User: What chemical problem does this site on the type-4 uracil-DNA glycosylase from Synergistales pose for a minibinder?

Target: MDAFSLRQRIEVCEKCELCGMRQQPVIGEGLAECRVMLVGEAPGATEDETGRPFVGRSGNLLCQLIEEAGLSREFFFITNMVKCRPPENRKPTKDELDACRPFLEEQIRLLSPLLIVTAGNTPTQWFLNTRKGVTALRGQYYPWDFEGRKIKIRPLFHPSYLLRNRSREKGRPLHQTLCDLREIASFLK

Starting binder: DWVERIRDALRAGDEERAERIYRNVPEPPSEPLKREAFEALDELVYGGASPEFLERARAAFERVR

A model of the two together, with the target as the first chain:
């Protein structure tokens, strides 16, 4: 399936209950040439309204940190585990994640990334098949085999956690995230 | 009041409801006991849920008036 056809399928998707509650799907954003994918949990209120990923307050904070690390938003193909906003910003259910998963897998097939950066527990735990949280997992790369492709996973704190924990002191979540992003900036070098 | 609602959820062992209310608190509180309770929820929600984090959050919310 090509990128245009995939986008059209996501735009009209009714595979889970979120379709009845969303304003519009948030498909993802980025160049076909990106070698790095950024995967969050789900669209928030601003993303649902605009159709663009990571444009709410927490997403903007992460994008600010990306720029501070010497990267830009265009370094990443940006998407979420689910394309539709859960009501009241709740975590997606297992059924919702399972129903939306084929779209993420097709995006990975089309992009063929070398690295997937996971933002928060939901994508991290899914890719790494673990109950461990990002606090325990961040700071290193993990192998992930996808249909014979060798892809690295790099967990980051969810930007909502960073929004609530703004201290820039060493050892605090925001500083740790800057360190992680600086390492990611070196990944393709 | 989100403090009372989260306290009630934690007393009931309803972590999912406590997290849902927590996710919708717009700003961290400044009042010291509320801030401490809120930070215990940060750890429960983002640090990888455990019985230890749950009990710490429950105890912290019992101290908030």
């Amino acid at each position: 399936m090509d990128a245009f056809s995939l986008r059209q399928r996501i735009e009209v998707c009714e595979k889970c209950e979120l379709c009845g509650m969303r304003q519009q799907p948030v498909i993802g954003e980025g160049l076909a040439e990106c070698r790095v994918m950024l995967v969050g949990e789900a669209p928030g209120a601003t993303e649902d309204e605009t159709g663009r990923p990571f444009v709410g307050r927490s997403g903007n904070l992460l994008c600010q940190l990306i720029e501070e690390a010497g990267l830009s938003r265009e370094f990443f193909f940006i998407t979420n585990m689910v394309k539709c906003r859960p009501p009241e910003n709740r975590k997606p259910t297992k059924d919702e994640l399972d129903a939306c998963r084929p779209f993420l897998e097709e995006q990975i097939r089309l992009l063929s990334p070398l690295l997937i950066v996971t933002a928060g527990n939901t994508p991290t735990q899914w890719f790494l098949n673990t109950r461990k949280g990002v606090t325990a997992l961040r700071g290193q790369y993990y192998p992930w085999d996808f249909e014979g492709r060798k892809i690295k996973i790099r967990p980051l704190f969810h930007p909502s956690y960073l929004l609530r924990n703004r201290s820039r002191e060493k050892g605090r979540p925001l500083h740790q995230t800057l360190c992680d992003l600086r390492e990611i900036a070196s990944f393709l070098k | 009041d989100w403090v009372e609602r989260i306290r009630d959820a934690l007393r009931a062992g309803d972590e999912e409801r406590a997290e849902r209310i927590y996710r919708n608190v717009p700003e961290p509180p400044s009042e010291p006991l509320k801030r401490e309770a809120f930070e215990a929820l940060d750890e429960l929600v983002y640090g990888g849920a455990s019985p230890e984090f749950l009990e710490r959050a429950r105890a912290a919310f019992e101290r908030v008036r």

Expert: The site mixes charged, polar and aromatic side chains across helices and loops, so a binder must replace the water around polar groups while fitting an uneven surface. All structures and binding changes here are computed, not measured. Each candidate is compared with the template, the best design so far.

User: Do Asn24Tyr and Phe38Asn hurt or help the binder?

Expert: They are predicted to hurt. In the template, Asn24 hydrogen-bonds to the backbone of target Glu88, and Phe38 rests against target Arg164. The candidate cannot be placed reliably, so its own contacts are unknown.

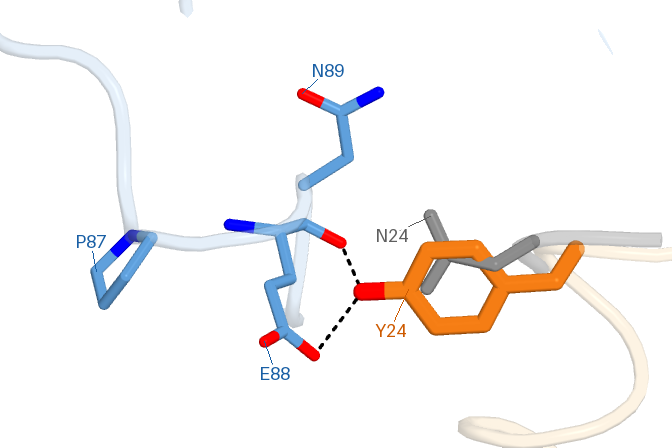
Asn24Tyr near target Pro87, Glu88 and Asn89, with the old side chain gray, the new one orange and target residues blue. Each close-up shows one of several predicted models, with close polar atoms joined by dashes; some don't hold up in repeat predictions, and the text doesn't count them.

User: Is the binder improved by Asn24Gly, Phe38Arg and Gly47Ser?

Expert: It appears not; predicted binding worsens. The pose is uncertain, but glycine lacks Asn24's hydrogen-bonding amide, and Arg38 could repel target Arg164. Ser47 adds bulk where glycine skims target Thr135.

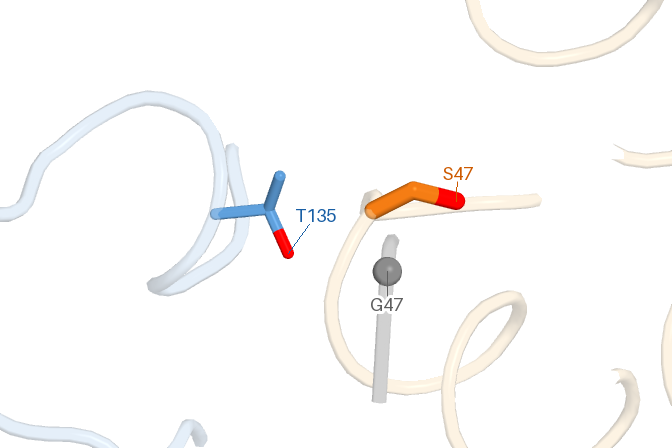
Gly47Ser beside target Thr135.

User: With Asn24Gly and Gly47Lys, would it hold on more firmly?

Expert: No, less firmly, by prediction, and with no dependable pose. Phe38 is intact, so losing the amide near target Glu88, crowding target Thr135, or both may be enough.

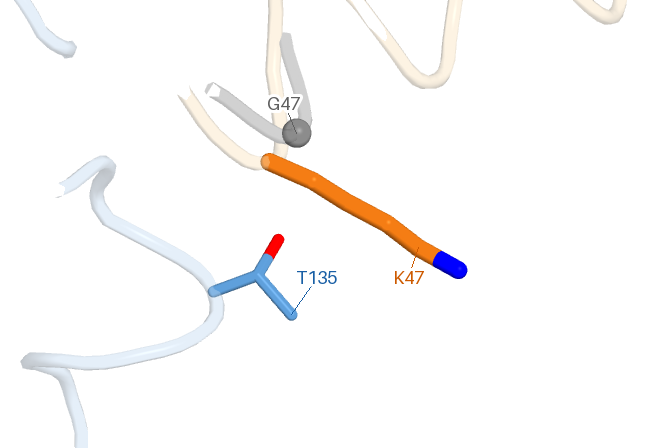
Gly47Lys beside target Thr135.

User: Do Glu19Arg, Phe38Asn and Tyr46Lys do anything to binding?

Expert: Yes, they are expected to weaken it. The template's Phe38 lies against target Arg164, and Tyr46 against target His158 and Tyr161. Both rings go, and Arg19 brings positive charge near target Lys91. No trustworthy pose shows which matters most.

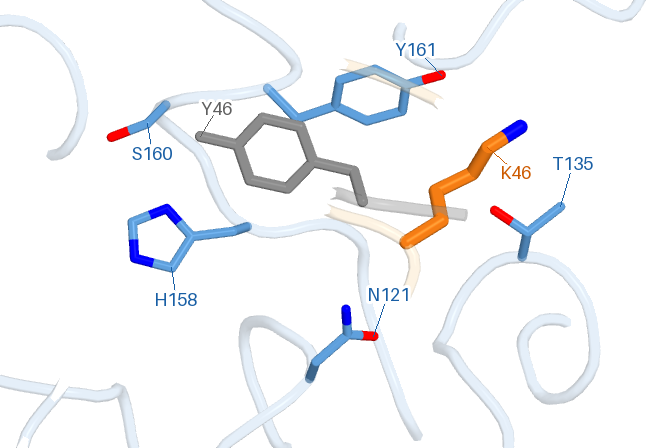
Tyr46Lys, laid onto the template's pose, among target Asn121, Thr135, His158, Ser160 and Tyr161.

User: How do Arg20Ser, Glu27Val and Phe38Leu change binding?

Expert: They leave predicted binding about as it is, and the template stays. Ser20 still grazes target Arg90 but no longer Glu88, Val27 loses a faint touch on target Arg57, and Leu38 gives up the packing against target Arg164. That packing seems dispensable here.

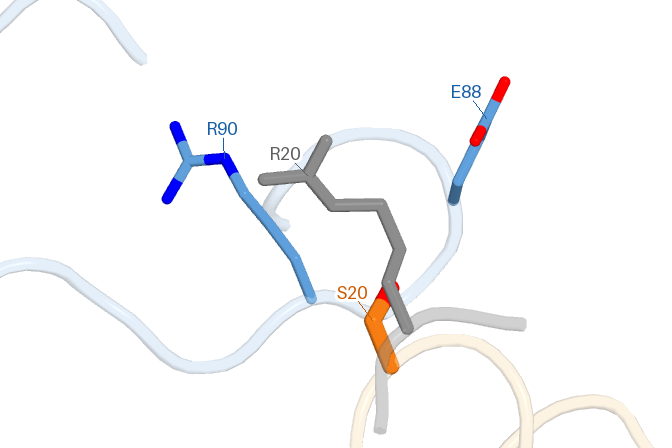
Arg20Ser near target Glu88 and Arg90.

User: Do Glu27Pro, Phe38Leu and Tyr46Thr hurt or help?

Expert: They hurt in the prediction, leaving the placement unclear. Leu38 was just tolerated, which points toward the others: proline restricts the binder's loop, and threonine is probably too short to replace Tyr46 against target His158 and Tyr161.

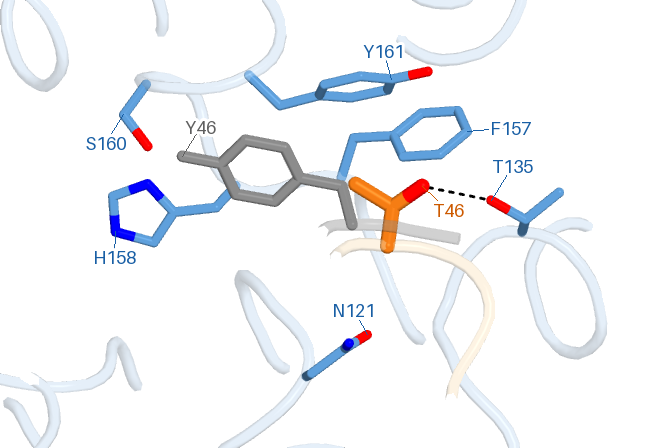
Tyr46Thr among target Asn121, Thr135, Phe157, His158, Ser160 and Tyr161.

User: Is the binder improved by Tyr22Gly and Phe53Arg?

Expert: It appears so, with a large predicted gain, and this becomes the template. Gly22 loses tyrosine's side-chain hydrogen bond to target Arg164 but keeps the backbone one. Arg53, in helix 4, brushes target Thr135, where phenylalanine had no lasting contact.

Meanwhile binder Asp42 gains a salt bridge with target Arg164, and Tyr46 gains packing against target Ser160 and a backbone hydrogen bond to target Asn121. Removing the ring may let helix 3 settle closer, though neither substitution is tested alone.

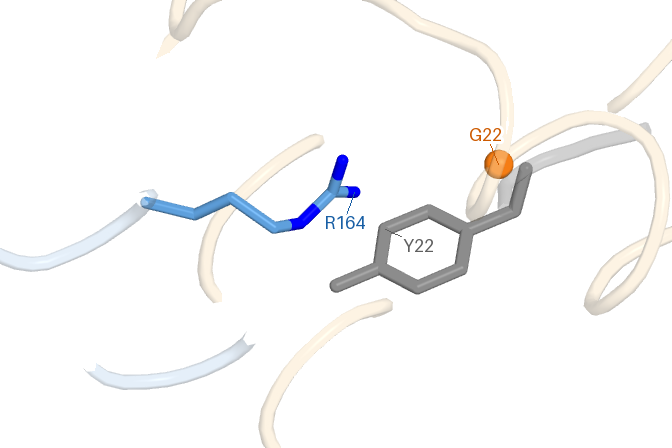
Tyr22Gly beside target Arg164.

User: Would Asp42Met and Tyr46Ser give a firmer hold?

Expert: No, a far looser one is predicted, without a reliable pose. Methionine cannot form Asp42's salt bridge with target Arg164, and serine offers little of Tyr46's surface to target His158, Ser160 and Tyr161.

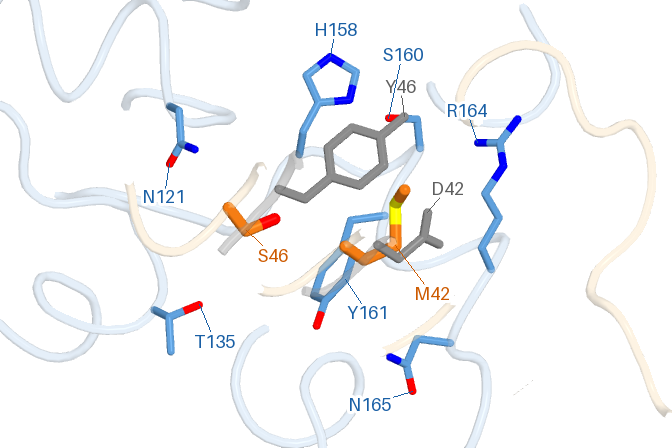
Tyr46Ser and Asp42Met among target Asn121, Thr135, His158, Ser160, Tyr161, Arg164 and Asn165.

User: Do Pro28Asp, Glu39Tyr and Gly48Ala affect binding at all?

Expert: Yes, they sharply weaken predicted binding, and the pose is unresolved. The original residues only skim the target: Pro28 at Arg164, Glu39 at Asn165 and Arg172, Gly48 at Asn121 and Gly133. Such light contacts do not explain the loss; the proline and glycine may shape the binder's loops.

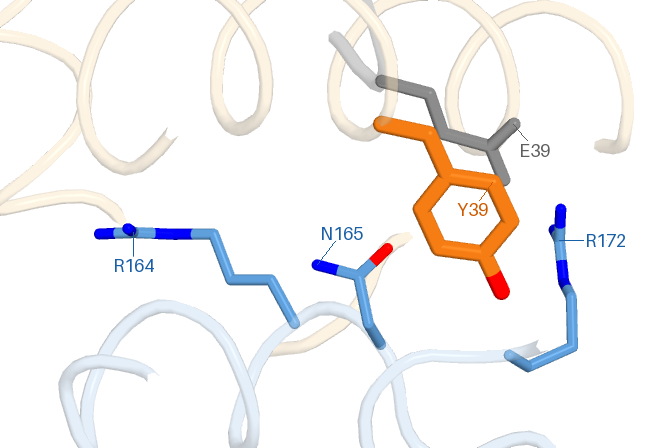
Glu39Tyr near target Arg164, Asn165 and Arg172.

User: What do Gly22Trp and Tyr46Phe do to binding?

Expert: They erode it severely in the prediction, with no settled placement. Tryptophan may crowd target Arg164, which bonds to Gly22's backbone. Phe46 keeps a ring for target His158 and Tyr161, but the missing hydroxyl could also matter.

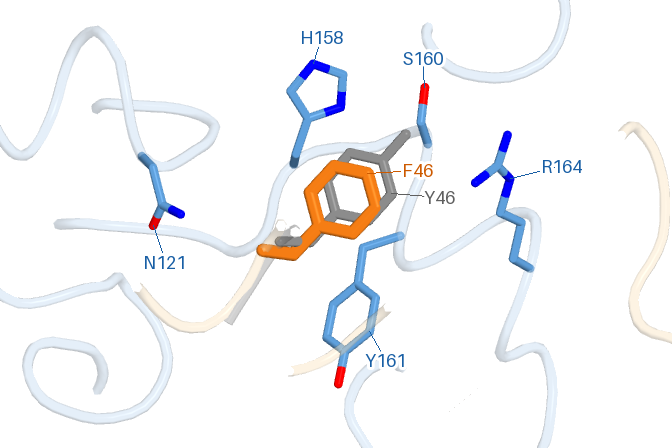
Tyr46Phe among target Asn121, His158, Ser160, Tyr161 and Arg164.

User: Do Arg23Phe and Asn24Asp hurt or help?

Expert: They are predicted to hurt badly, and the pose is doubtful. Arg23 in helix 2 forms a salt bridge with target Glu41, hydrogen-bonds to target Asn89's backbone and leans on target Lys91. Phenylalanine can make neither polar bond, and Asp24 cannot donate a hydrogen bond to target Glu88's backbone as asparagine can.

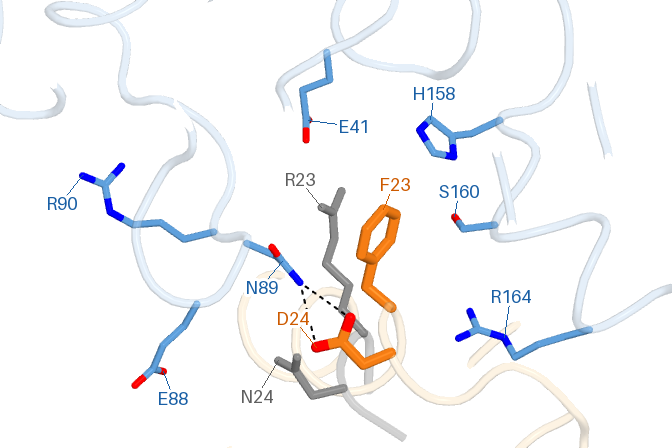
Arg23Phe and Asn24Asp among target Glu41, Glu88, Asn89, Arg90, His158, Ser160 and Arg164.

User: Is the binder improved by Glu19Gln, Phe38His and Gly47Ile?

Expert: It appears not; predicted binding is much worse, with no credible pose. In this template, Glu19 forms a salt bridge with target Lys91, and Gly47's backbone hydrogen-bonds to target Thr135. Glutamine removes the charge, isoleucine may block that close approach, and histidine changes the ring against target Arg164.

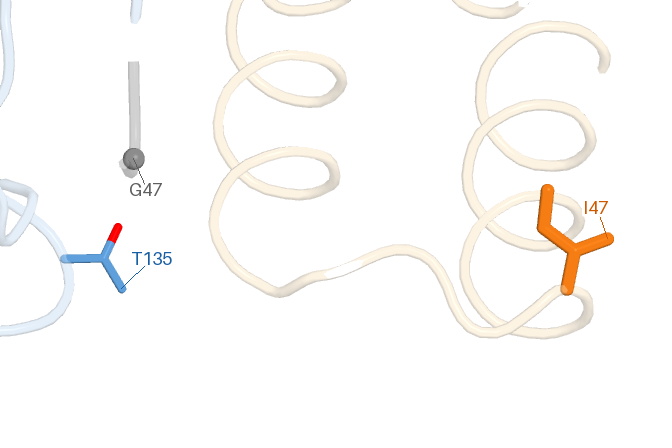
Gly47Ile, laid onto the template's pose, beside target Thr135.

User: Would it hold more firmly with Arg20Met and Pro26Arg?

Expert: Yes, more firmly, by prediction, and both enter the template. Arg20 lay against target Arg90, whereas Met20 nestles against Glu88 as well, and binder Asn24 gains a hydrogen bond to target Asn89. Arg26 makes no lasting contact, where proline grazed target Arg57. Methionine plausibly offers packing without charge repulsion, though its share is not isolated.

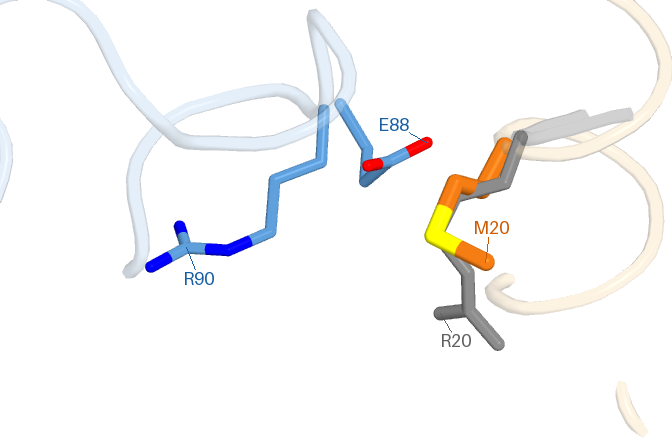
Arg20Met against target Glu88 and Arg90.

User: Do Arg23Met, Glu43Asp and Gly47Phe do anything to binding?

Expert: Yes, they are expected to weaken it greatly, and no clear pose emerges. Methionine cannot reproduce Arg23's bonds to target Glu41 and Asn89. Phe47 adds a ring where glycine bonds to the backbone of target Val134 and Thr135. Glu43 only brushes target Tyr161, so shortening it seems a lesser concern.

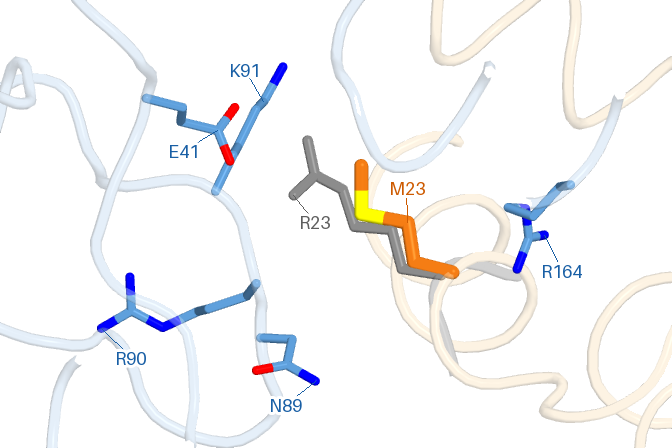
Arg23Met, laid onto the template's pose, among target Glu41, Asn89, Arg90, Lys91 and Arg164.

User: How do Phe38Tyr and Val45Tyr change binding?

Expert: They erode predicted binding. Tyr38 keeps the packing against target Arg164 and adds a hydrogen bond, while Tyr45 retains the backbone bond to target Asn121. However, binder Tyr46 loses contact with target His158, suggesting that the added bulk shifts helix 3.

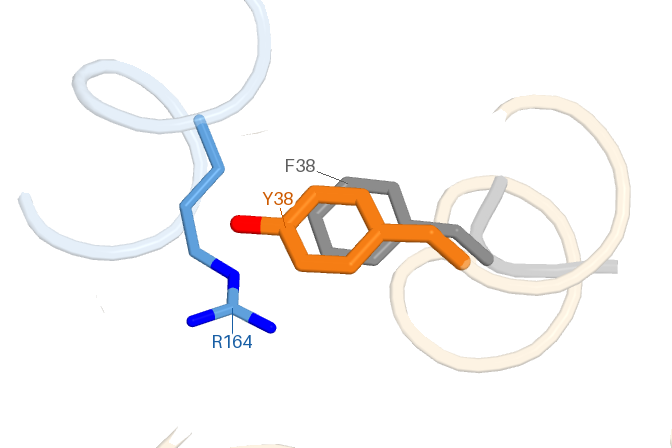
Phe38Tyr beside target Arg164.

User: Do Asp42Tyr, Gly48Leu and Arg53Ser hurt or help?

Expert: They hurt greatly in the prediction. Tyr42 lies against target Tyr161 and Arg164 but forfeits the salt bridge, and Leu48 and Ser53 lose their predecessors' faint contacts. Binder Pro28 gains packing against target Arg164, yet Glu19, Gly22 and Tyr46 lose their bonds to target Lys91, Arg164 and Asn121, respectively. Extra packing apparently cannot replace this polar network.

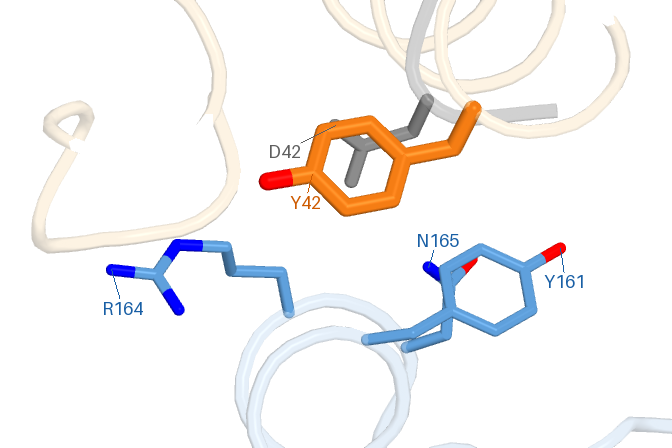
Asp42Tyr near target Tyr161, Arg164 and Asn165.

User: Is the binder improved by Met20Asp, Gly22Glu and Gly47Ser?

Expert: It appears not; predicted binding falls steeply. Asp20 trades packing against target Glu88 for a bond to target Lys91's backbone. Glu22 swaps its backbone bond to target Arg164 for a salt bridge. Ser47 bonds to target Gly133 and Thr135, but loses glycine's backbone pairing with Val134 and Thr135.

Binder Asn24, Val25 and Tyr46 also lose hydrogen bonds to target Asn89, Arg164 and Asn121, respectively. The new bonds seem to come at the expense of a close fit.

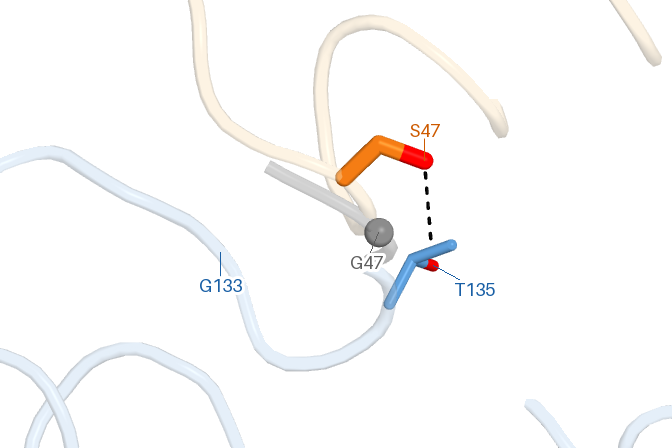
Gly47Ser near target Gly133 and Thr135.

User: Would Ile6Val, Leu41Phe and Glu43Met give a firmer hold?

Expert: Yes, a firmer one is predicted, and all three are kept. Position 6 in helix 1 stays clear of the target. Phe41 newly grazes target Arg164, and Met43 brushes target Thr135 as well as Tyr161. Elsewhere, binder Arg26 now rests against target Arg57, Tyr46 reaches target Arg164, and Arg53 hydrogen-bonds to target Thr135. The gain may come indirectly, from better seating of the helices.

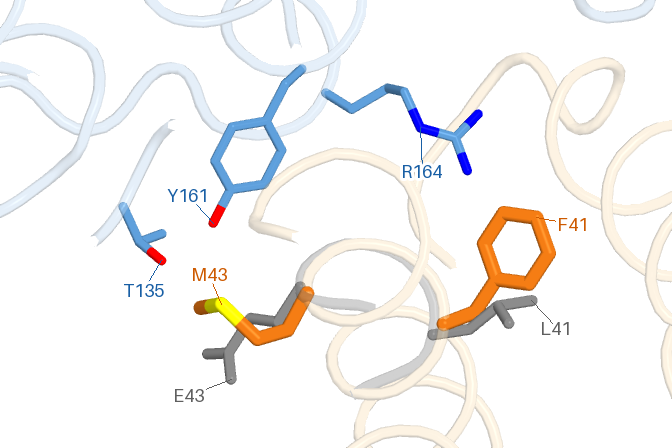
Glu43Met and Leu41Phe near target Thr135, Tyr161 and Arg164.

User: Which design is best overall?

Expert: That last candidate, predicted to bind far better than the start, with a confidently modelled interface. It carries Ile6Val, Arg20Met, Tyr22Gly, Pro26Arg, Leu41Phe, Glu43Met and Phe53Arg.

Final binder: DWVERVRDALRAGDEERAEMIGRNVREPPSEPLKREAFEAFDMLVYGGASPERLERARAAFERVR

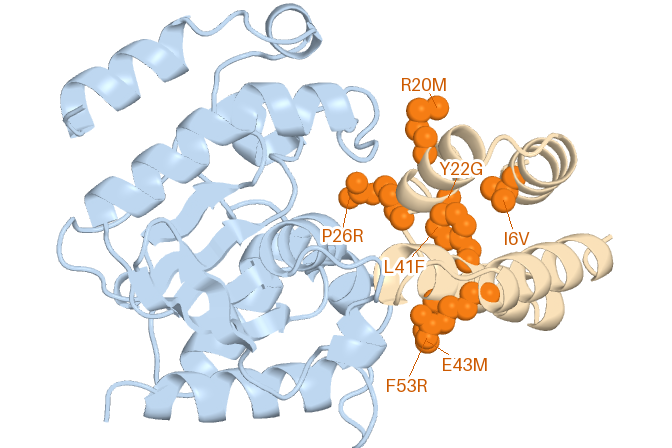
The final complex, with the target pale blue, the binder pale orange and side chains that differ from the start as orange spheres.

User: What does this target want from a binder?

Expert: The predictions favor surrounding target Arg164 with the backbone of binder Gly22 and Val25, a carboxylate at 42 and the ring of Tyr46, which also covers target His158, Ser160 and Tyr161. Phe38 contributes packing, though leucine was tolerated early on.

On helix 2, they favor arginine at 23 for target Glu41 and Asn89, asparagine at 24 for target Glu88 and Asn89, and an uncharged, flexible methionine at 20 against target Glu88 and Arg90. At the end of helix 3, the backbone of Val45 and Tyr46 bonds to target Asn121, and glycine at 47 allows backbone pairing with target Val134 and Thr135, with binder Arg53 also bonding to Thr135.

They disfavor side chains at 22 and 47, replacing Tyr46, and removing the charges at 23 and 42, even for new contacts. Because the substitutions always come in groups, these single-position preferences remain inferences.